# Substitutions at a nanobody interface with FliT

The binder covers a largely helical surface of the flagellar protein FliT from Pseudomonadota. Methionine, leucine, isoleucine and tryptophan side chains lie there among acidic residues, threonines and an arginine, with a loop at one edge.

Target sequence: MTMSGQEVVTTYETMVGITERMLDAASANEWDRLAELEQECARHANRLKANEGGAPLGGQERLRKVNAIRRMLDTDRQIRDLTTPWMAHLSSLMKSTSTERRVVRAYGV

Starting nanobody (VHH): QVQLVESGGGLVQAEGSLRLSCLVSGDYFSSYALGWYRQAPGKQREFVARIINDGTINYADSVRGRFTISKDNSKKTLYLQMGSLQPEDTAVYYCRLGFIFPYWGQGTQVTVSS

Here is the predicted structure of the unmutated complex.
Amino acid sequence: MTMSGQEVVTTYETMVGITERMLDAASANEWDRLAELEQECARHANRLKANEGGAPLGGQERLRKVNAIRRMLDTDRQIRDLTTPWMAHLSSLMKSTSTERRVVRAYGV
Amino acid sequence: QVQLVESGGGLVQAEGSLRLSCLVSGDYFSSYALGWYRQAPGKQREFVARIINDGTINYADSVRGRFTISKDNSKKTLYLQMGSLQPEDTAVYYCRLGFIFPYWGQGTQVTVSS
């Protein structure tokens, strides 16, 4: 069945919740749980890929979708940072002064 | 920046074996999940095998018993040992690093002749 605009937006917002739980799992070093949640999230993403192009979105629905995508992008960045040991070290350095920001800039360009 | 580079594809006869490699740049190799997917012409990309941080391994039913996934942390390389290959295993094989927005390699062609 095709998805309505409300179903599309609700699916995006469900994925936000899953991705927040993924961040909790990553923060707690619960790697098997992180992998299970990623699979759950991917099932929703596959539904959207198959159906999203046919569903018109109203103005408010489009804003909710954009907000959901922005939140997931930020959450993805945070998970990536936690799972990259050199970035975790650099993040520790970033807790200090602007001098430490210069070090991060040199590695991150 | 994450780069995934597959290699080891080629032409092989039925019942033959092939070993695929995926070199993962940076420190992401030790992250949470690495896997292999494949895509035959005109078909959707399908799951083949996955290994996660705690060592848990999953296989698609179609390859269980014939394929073995493994990794070498020191070389930052993911492997897929493919045995008892059949023509239906013909596909482009992709390495995948799992995140909310997963990374894919460019793929390596595997062709199994009868």

All structures described here, and all gains and losses in binding, are computational estimates rather than measurements. Residues are numbered sequentially along each chain, without an antibody numbering scheme. Each mutant is built from and compared with the current lead, initially the starting nanobody.

## 1. S31G, R50Q and N53F

Should S31G, R50Q and N53F be adopted, the target is expected to be held more weakly. In the lead, S31 in CDR1 rests against target T83, while in CDR2 N53 meets target W31 and R50 grazes target Q39. The mutant has no reliably modelled pose, so the loss cannot be traced to a particular contact. The lead is unchanged.

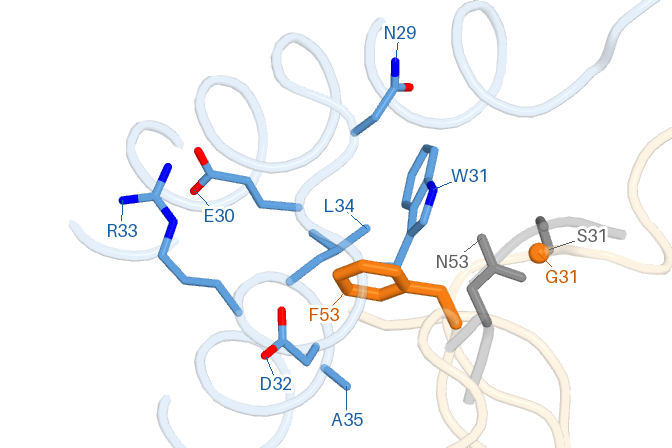
N53F and S31G laid onto the lead's pose near target W31, D32 and L34, with old side chains gray, new ones orange and target residues blue. Dashes in these pictures mark polar contacts in a single prediction; only those that persist from model to model count as bonds in the text.

## 2. S31N and F101G

The binder carrying S31N and F101G underperforms the current lead in predicted binding and is set aside. F101 in CDR3 lies against target M72, L73 and D76, and its backbone hydrogen-bonds to that aspartate. Glycine plausibly leaves this mostly nonpolar patch uncovered. However, the mutant's placement is uncertain, and S31N also alters a contact with target T83.

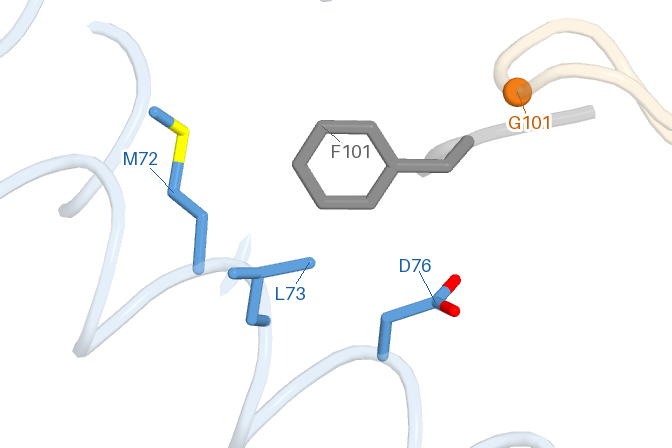
F101G laid onto the lead's pose, with target M72, L73 and D76.

## 3. N53A and F99M

The N53A and F99M mutant's computed affinity is lower than that of the current lead, which stays. Alanine shortens the side chain beside target W31, and methionine replaces a CDR3 ring that sits against target I79 and R80. A flexible chain may fit there less well than a flat ring, but no dependable pose is available to support this.

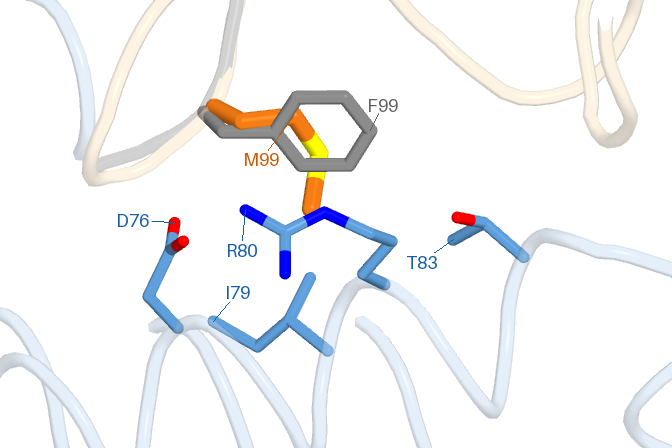
F99M laid onto the lead's pose, with target D76, I79, R80 and T83.

## 4. Y32I, I52V and F99M

For Y32I, I52V and F99M, the finding is that predicted binding deteriorates, and none is kept. In the lead, Y32 in CDR1 spans target W31, L34 and E38, I52 in CDR2 touches target D32, and F99 meets target I79 and R80. Removing two aromatic rings and trimming the isoleucine probably reduces buried surface, although the new contacts are unresolved.

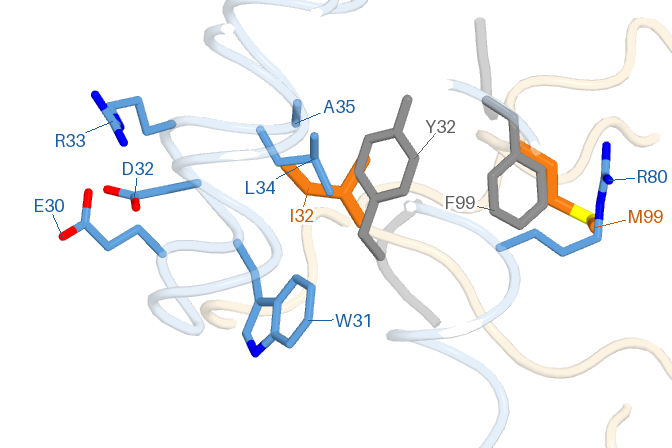
Y32I and F99M laid onto the lead's pose, with target W31, L34 and R80.

## 5. S30R and N53P

The computed result for S30R with N53P reads as a gain in affinity. Binder position 30 makes no stable contact before or after, whereas position 53 exchanges target W31 for T83 as the nanobody shifts. Binder Y32 leaves target L34, hydrogen-bonds to target D76 and leans on target R80. Framework Y37 gains a hydrogen bond to target E38, while binder Y28 loses target R80 and T84.

Proline restricts the backbone and may shape CDR2 for this arrangement, but its effect is not isolated. The mutant becomes the current lead.

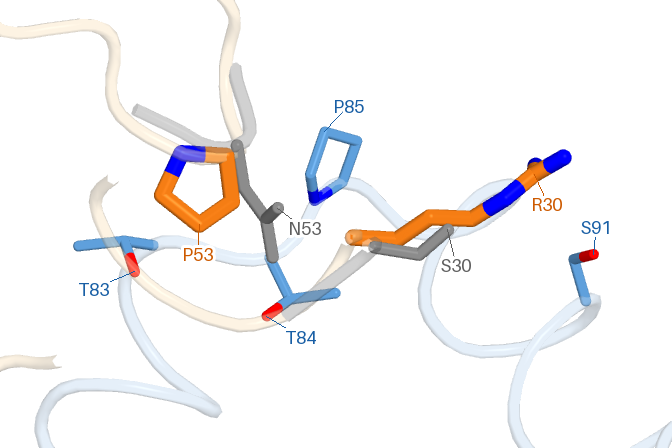
N53P and S30R, with the old binder laid onto the new pose near target T83, T84 and P85.

## 6. D27S and F101W

D27S and F101W greatly weaken predicted binding and are dropped. Binder D27 has no persistent target contact in the current lead, while F101 sits against target M72, L73 and D76. The larger indole may be too bulky for that patch, though the mutant cannot be placed with confidence.

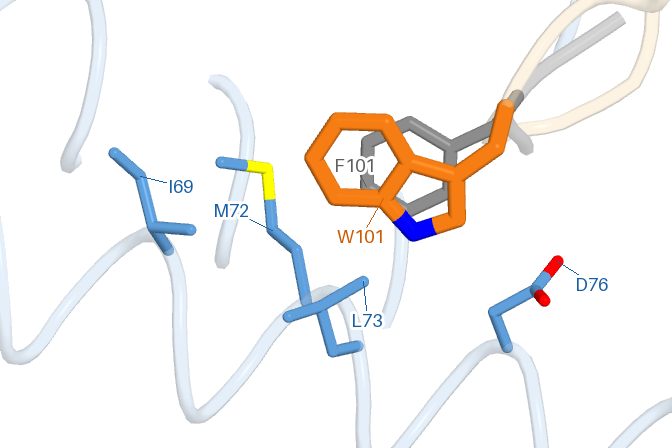
F101W with target I69, M72, L73 and D76.

## 7. P53N and I100L

Should P53N and I100L be adopted, the target is predicted to be held far more weakly, so the lead stands. I100 in CDR3 nestles among target T19, M22, T75, D76 and I79, with a backbone hydrogen bond to the aspartate. Leucine has the same size but branches differently, which may spoil the fit. Removing the proline beside target T83 could also be responsible, and the uncertain pose does not separate these explanations.

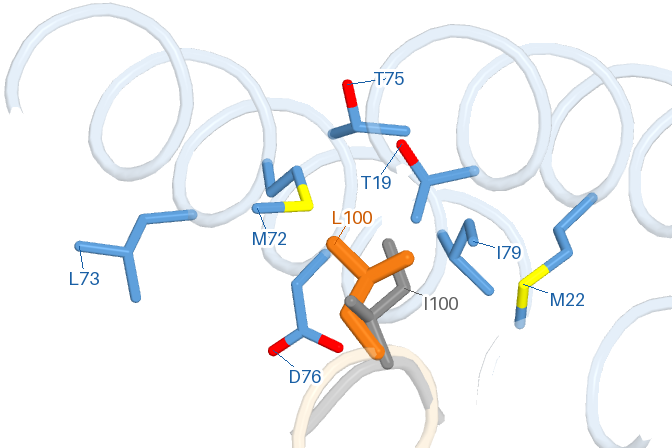
I100L laid onto the lead's pose, with target T19, M22, T75, D76 and I79.

## 8. T56A and I100F

The binder carrying T56A and I100F falls far short of the current lead in modelled binding and is not retained. T56 in CDR2 only brushes target W31, whereas I100 occupies the pocket around target M22 and I79. Crowding by the phenyl ring seems the likelier cause, although no trustworthy pose emerges.

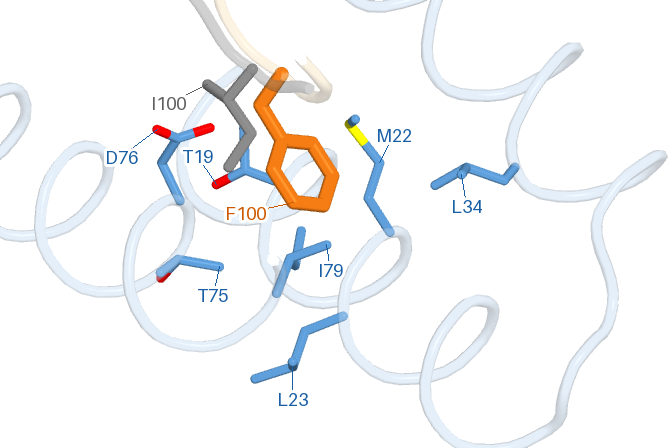
I100F laid onto the lead's pose, with target T19, M22, L34 and I79.

## 9. R50I and I100Y

The R50I and I100Y mutant's estimated affinity is far lower than that of the current lead, and it is discarded. Binder R50 forms a salt bridge with target E38 in the lead, which isoleucine cannot do. Tyrosine brings a large ring and a hydroxyl to the site that binder I100 fills beside target M22. Either change could be costly, and the resulting geometry is unclear.

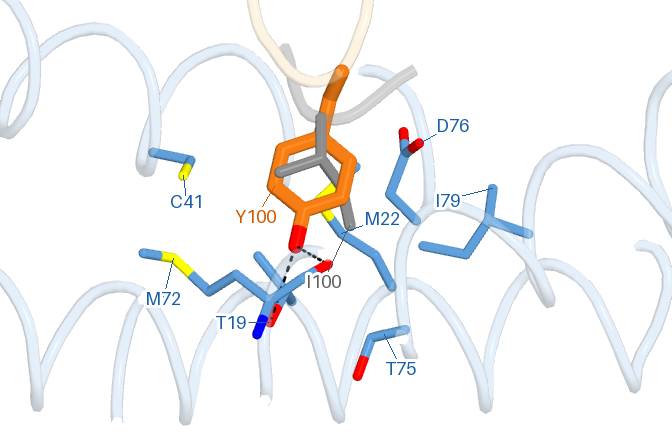
I100Y with target T19, M22, M72, D76 and I79.

## 10. D54L and F99Y

For D54L and F99Y, the finding is that predicted binding improves greatly. In CDR2, D54 shares a backbone-to-backbone hydrogen bond with target T83, and the leucine replacing it settles against target W31. Binder Y99 keeps the phenylalanine's contacts with target I79, R80 and T83, reaches target L34 and E38, and hydrogen-bonds to T83.

Elsewhere, binder Y28, F47 and R50 gain contacts with target R80, Q39 and A35, respectively. Binder Y37 loses its bond to target E38, and I100 loses contact with target I79. A nonpolar partner for the tryptophan and a ring able to hydrogen-bond are both plausible sources of the gain. Both substitutions enter the current lead.

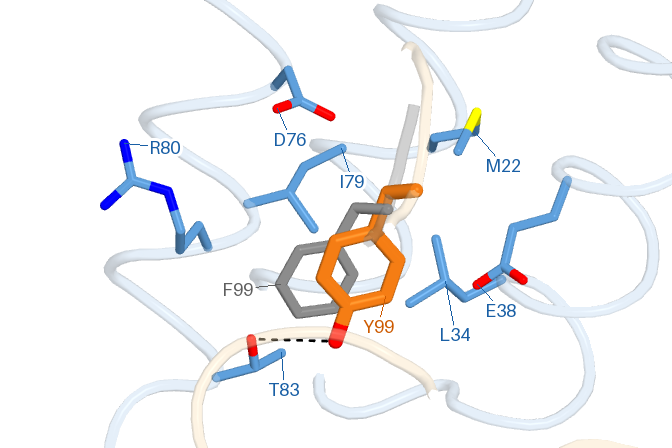
F99Y with target L34, E38, I79, R80 and T83.

## 11. R30T, S31T and N58K

The prediction for R30T, S31T and N58K points to a gain in affinity. Binder position 30 remains at the fringe, near target P85. S31 contacts target R80 and makes a backbone hydrogen bond to target T83, whereas T31 only skims that region. Binder position 58 trades a hydrogen bond with target D32 for packing against target A35.

Lysine may suit this acidic stretch of helix, but the contacts do not clearly explain the gain. All three substitutions are carried forward.

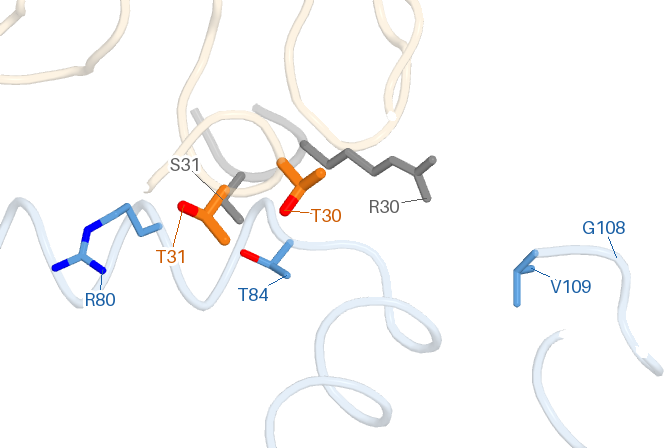
S31T and R30T with target R80 and T84.

## 12. T31N and K58T

T31N and K58T weaken modelled binding, leaving the lead in place. Binder N31 reaches target S92, and position 58 moves from target A35 to D32. Binder R50 gains a hydrogen bond to the backbone of target W31, and I52 meets target T83. However, binder Y28 leaves target R80, and Y32 loses its packing and hydrogen bond with target D76. These CDR1 losses may outweigh the additions.

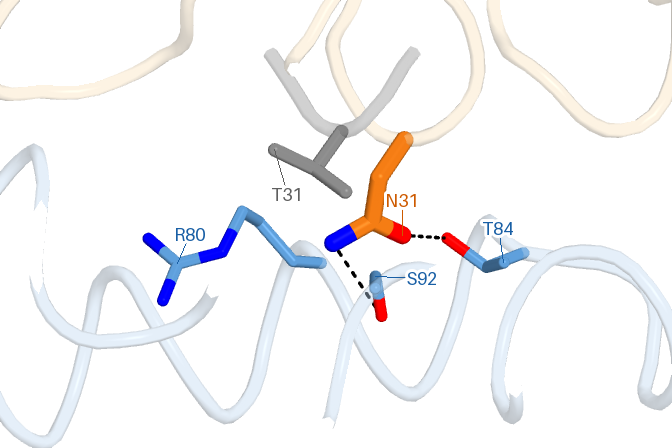
T31N with target R80, T84 and S92.

## 13. L54D and Y99F

Should L54D and Y99F be adopted, a much weaker hold on the target is expected. In the lead, L54 lies against target W31, T83 and P85 and bonds to the T83 backbone, but aspartate scarcely reaches these residues. Binder F99 keeps the ring's packing and loses the hydrogen bond to target T83.

Among other rearrangements, binder F47 leaves target Q39 and K58 forms a salt bridge with target D32. The new charge pair apparently does not compensate, and neither reversion is kept.

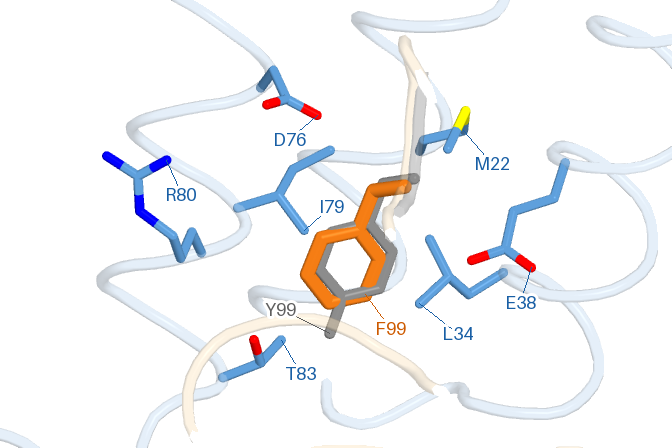
Y99F with target L34, I79, R80 and T83.

## 14. K58N and I100F

The binder carrying K58N and I100F performs far below the current lead in predicted binding and is set aside. It gives up the lysine against target A35 and puts a ring where I100 fits among target T19, M22, M72, T75 and D76. Its pose is undetermined, but a repeated loss with I100F alongside a different substitution suggests limited room in this pocket.

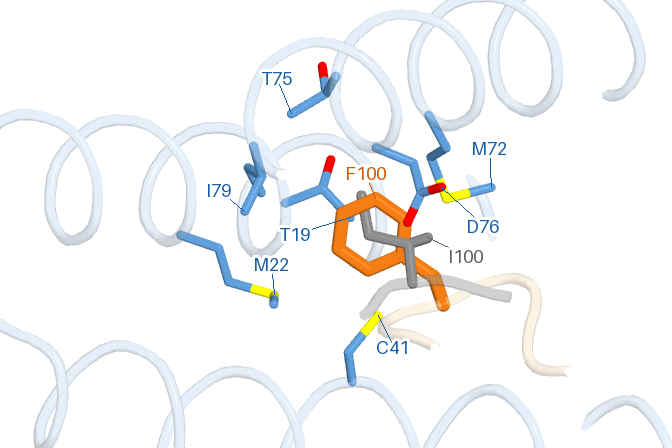
I100F with target T19, M22, M72, T75 and D76.

## 15. R50S and P53N

The R50S and P53N mutant's computed affinity is much lower than that of the current lead, which is retained. Binder R50 contacts target A35 and pairs with target E38, while serine finds no lasting partner. Binder N53 still touches target T83 and hydrogen-bonds to its backbone, but lacks the proline's contact with target P85.

The nanobody shifts, drawing its L54 away from target T83 and P85 and its Y99 away from target R80. Framework Y37 gains contacts with target E38 and A42, but binder R45 approaches the like charge of target K49. Both the missing salt bridge and the displaced loops probably contribute.

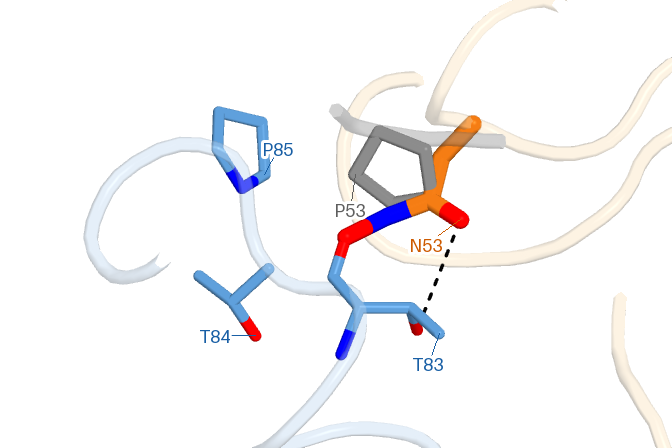
P53N with target T83, T84 and P85.

## 16. L54D and I100F

For L54D and I100F, the finding is that modelled binding deteriorates sharply, and the lead stands. A charge replaces the leucine beside target W31 and P85, and a ring replaces the isoleucine beside target M22. No reliable pose is obtained, but the result agrees with the earlier mutants containing either substitution.

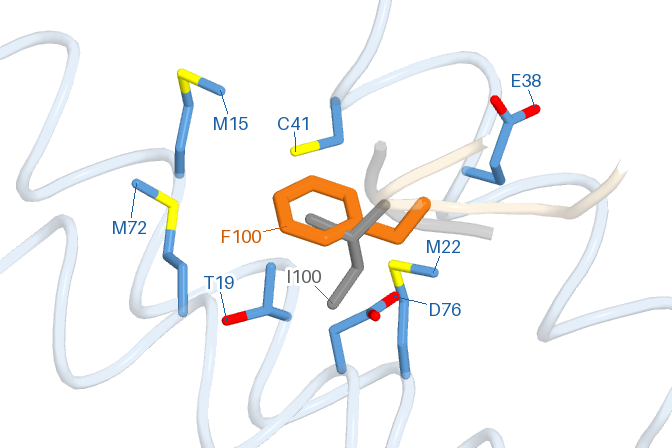
I100F with target M15, T19, M22, M72 and D76.

## 17. Y99S and F101L

The prediction for Y99S with F101L reads as a large loss in affinity, so neither is kept. Serine is probably too short to span target L34, I79, R80 and T83 as the tyrosine does. Leucine remains nonpolar but offers target M72 and L73 less surface than phenylalanine. The mutant's placement is uncertain, and the two effects cannot be separated.

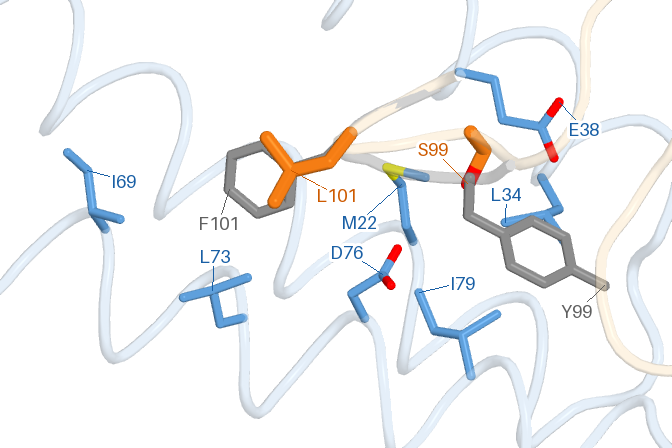
Y99S and F101L laid onto the lead's pose, with target L34, E38, L73 and I79.

## 18. T31G and Y99F

T31G and Y99F markedly weaken predicted binding and are not adopted. Binder position 31 makes only glancing contact before and after. F99 stays against target L34, I79 and T83 but loses the hydrogen bond to T83 and the contact with target R80. Binder Y32 also parts from target D76 and F47 from target Q39, although I100 regains target I79. This further loss with Y99F suggests that the hydroxyl matters, though glycine may also loosen CDR1.

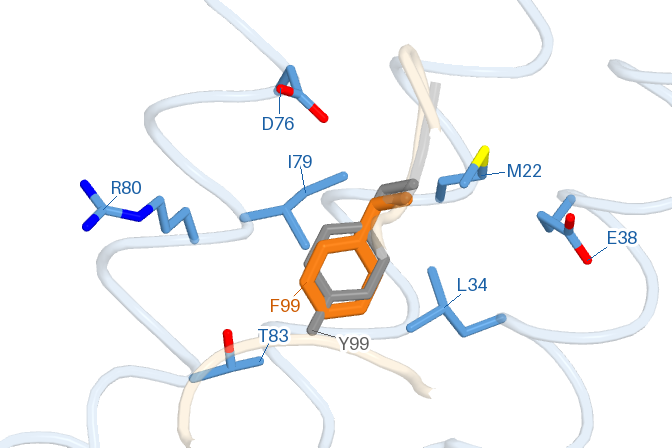
Y99F with target L34, D76, I79, R80 and T83.

## The resulting design and the target's preferences

The best design is mutant 11, which is predicted to bind far better than the starting nanobody and has a confidently modelled interface. It differs from the start by S30T, S31T, N53P, D54L, N58K and F99Y.

Final sequence: QVQLVESGGGLVQAEGSLRLSCLVSGDYFTTYALGWYRQAPGKQREFVARIIPLGTIKYADSVRGRFTISKDNSKKTLYLQMGSLQPEDTAVYYCRLGYIFPYWGQGTQVTVSS

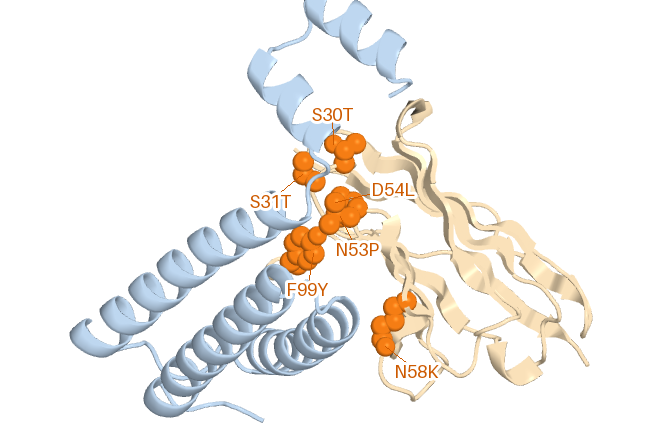
The whole final complex, with the target pale blue, the binder pale orange and side chains that differ from the start as orange spheres.

Because every mutant combines substitutions, preferences at single positions are inferences. In CDR3, the predictions favor three closely fitted side chains. Tyrosine at 99 covers target L34, I79 and R80 while hydrogen-bonding to target T83. Isoleucine at 100 fills the pocket by target T19 and M22, with its backbone bonded to target D76. Phenylalanine at 101 covers target M72 and L73.

Around this core, they favor proline at 53 and leucine at 54 against the patch formed by target W31, T83 and P85, with binder I52 and T56 also covering the tryptophan. Binder arginines at 50 and 96 pair with target E38, and tyrosine at 32 hydrogen-bonds to target D76 and R80. Binder T30, T31 and K58 are favored as a group, for less evident reasons.

The predictions disfavor aromatic rings or leucine at binder position 100, removal of the ring or hydroxyl at 99, and smaller or larger replacements for F101. They also argue against giving up the arginine at 50 or returning to asparagine at 53 or aspartate at 54.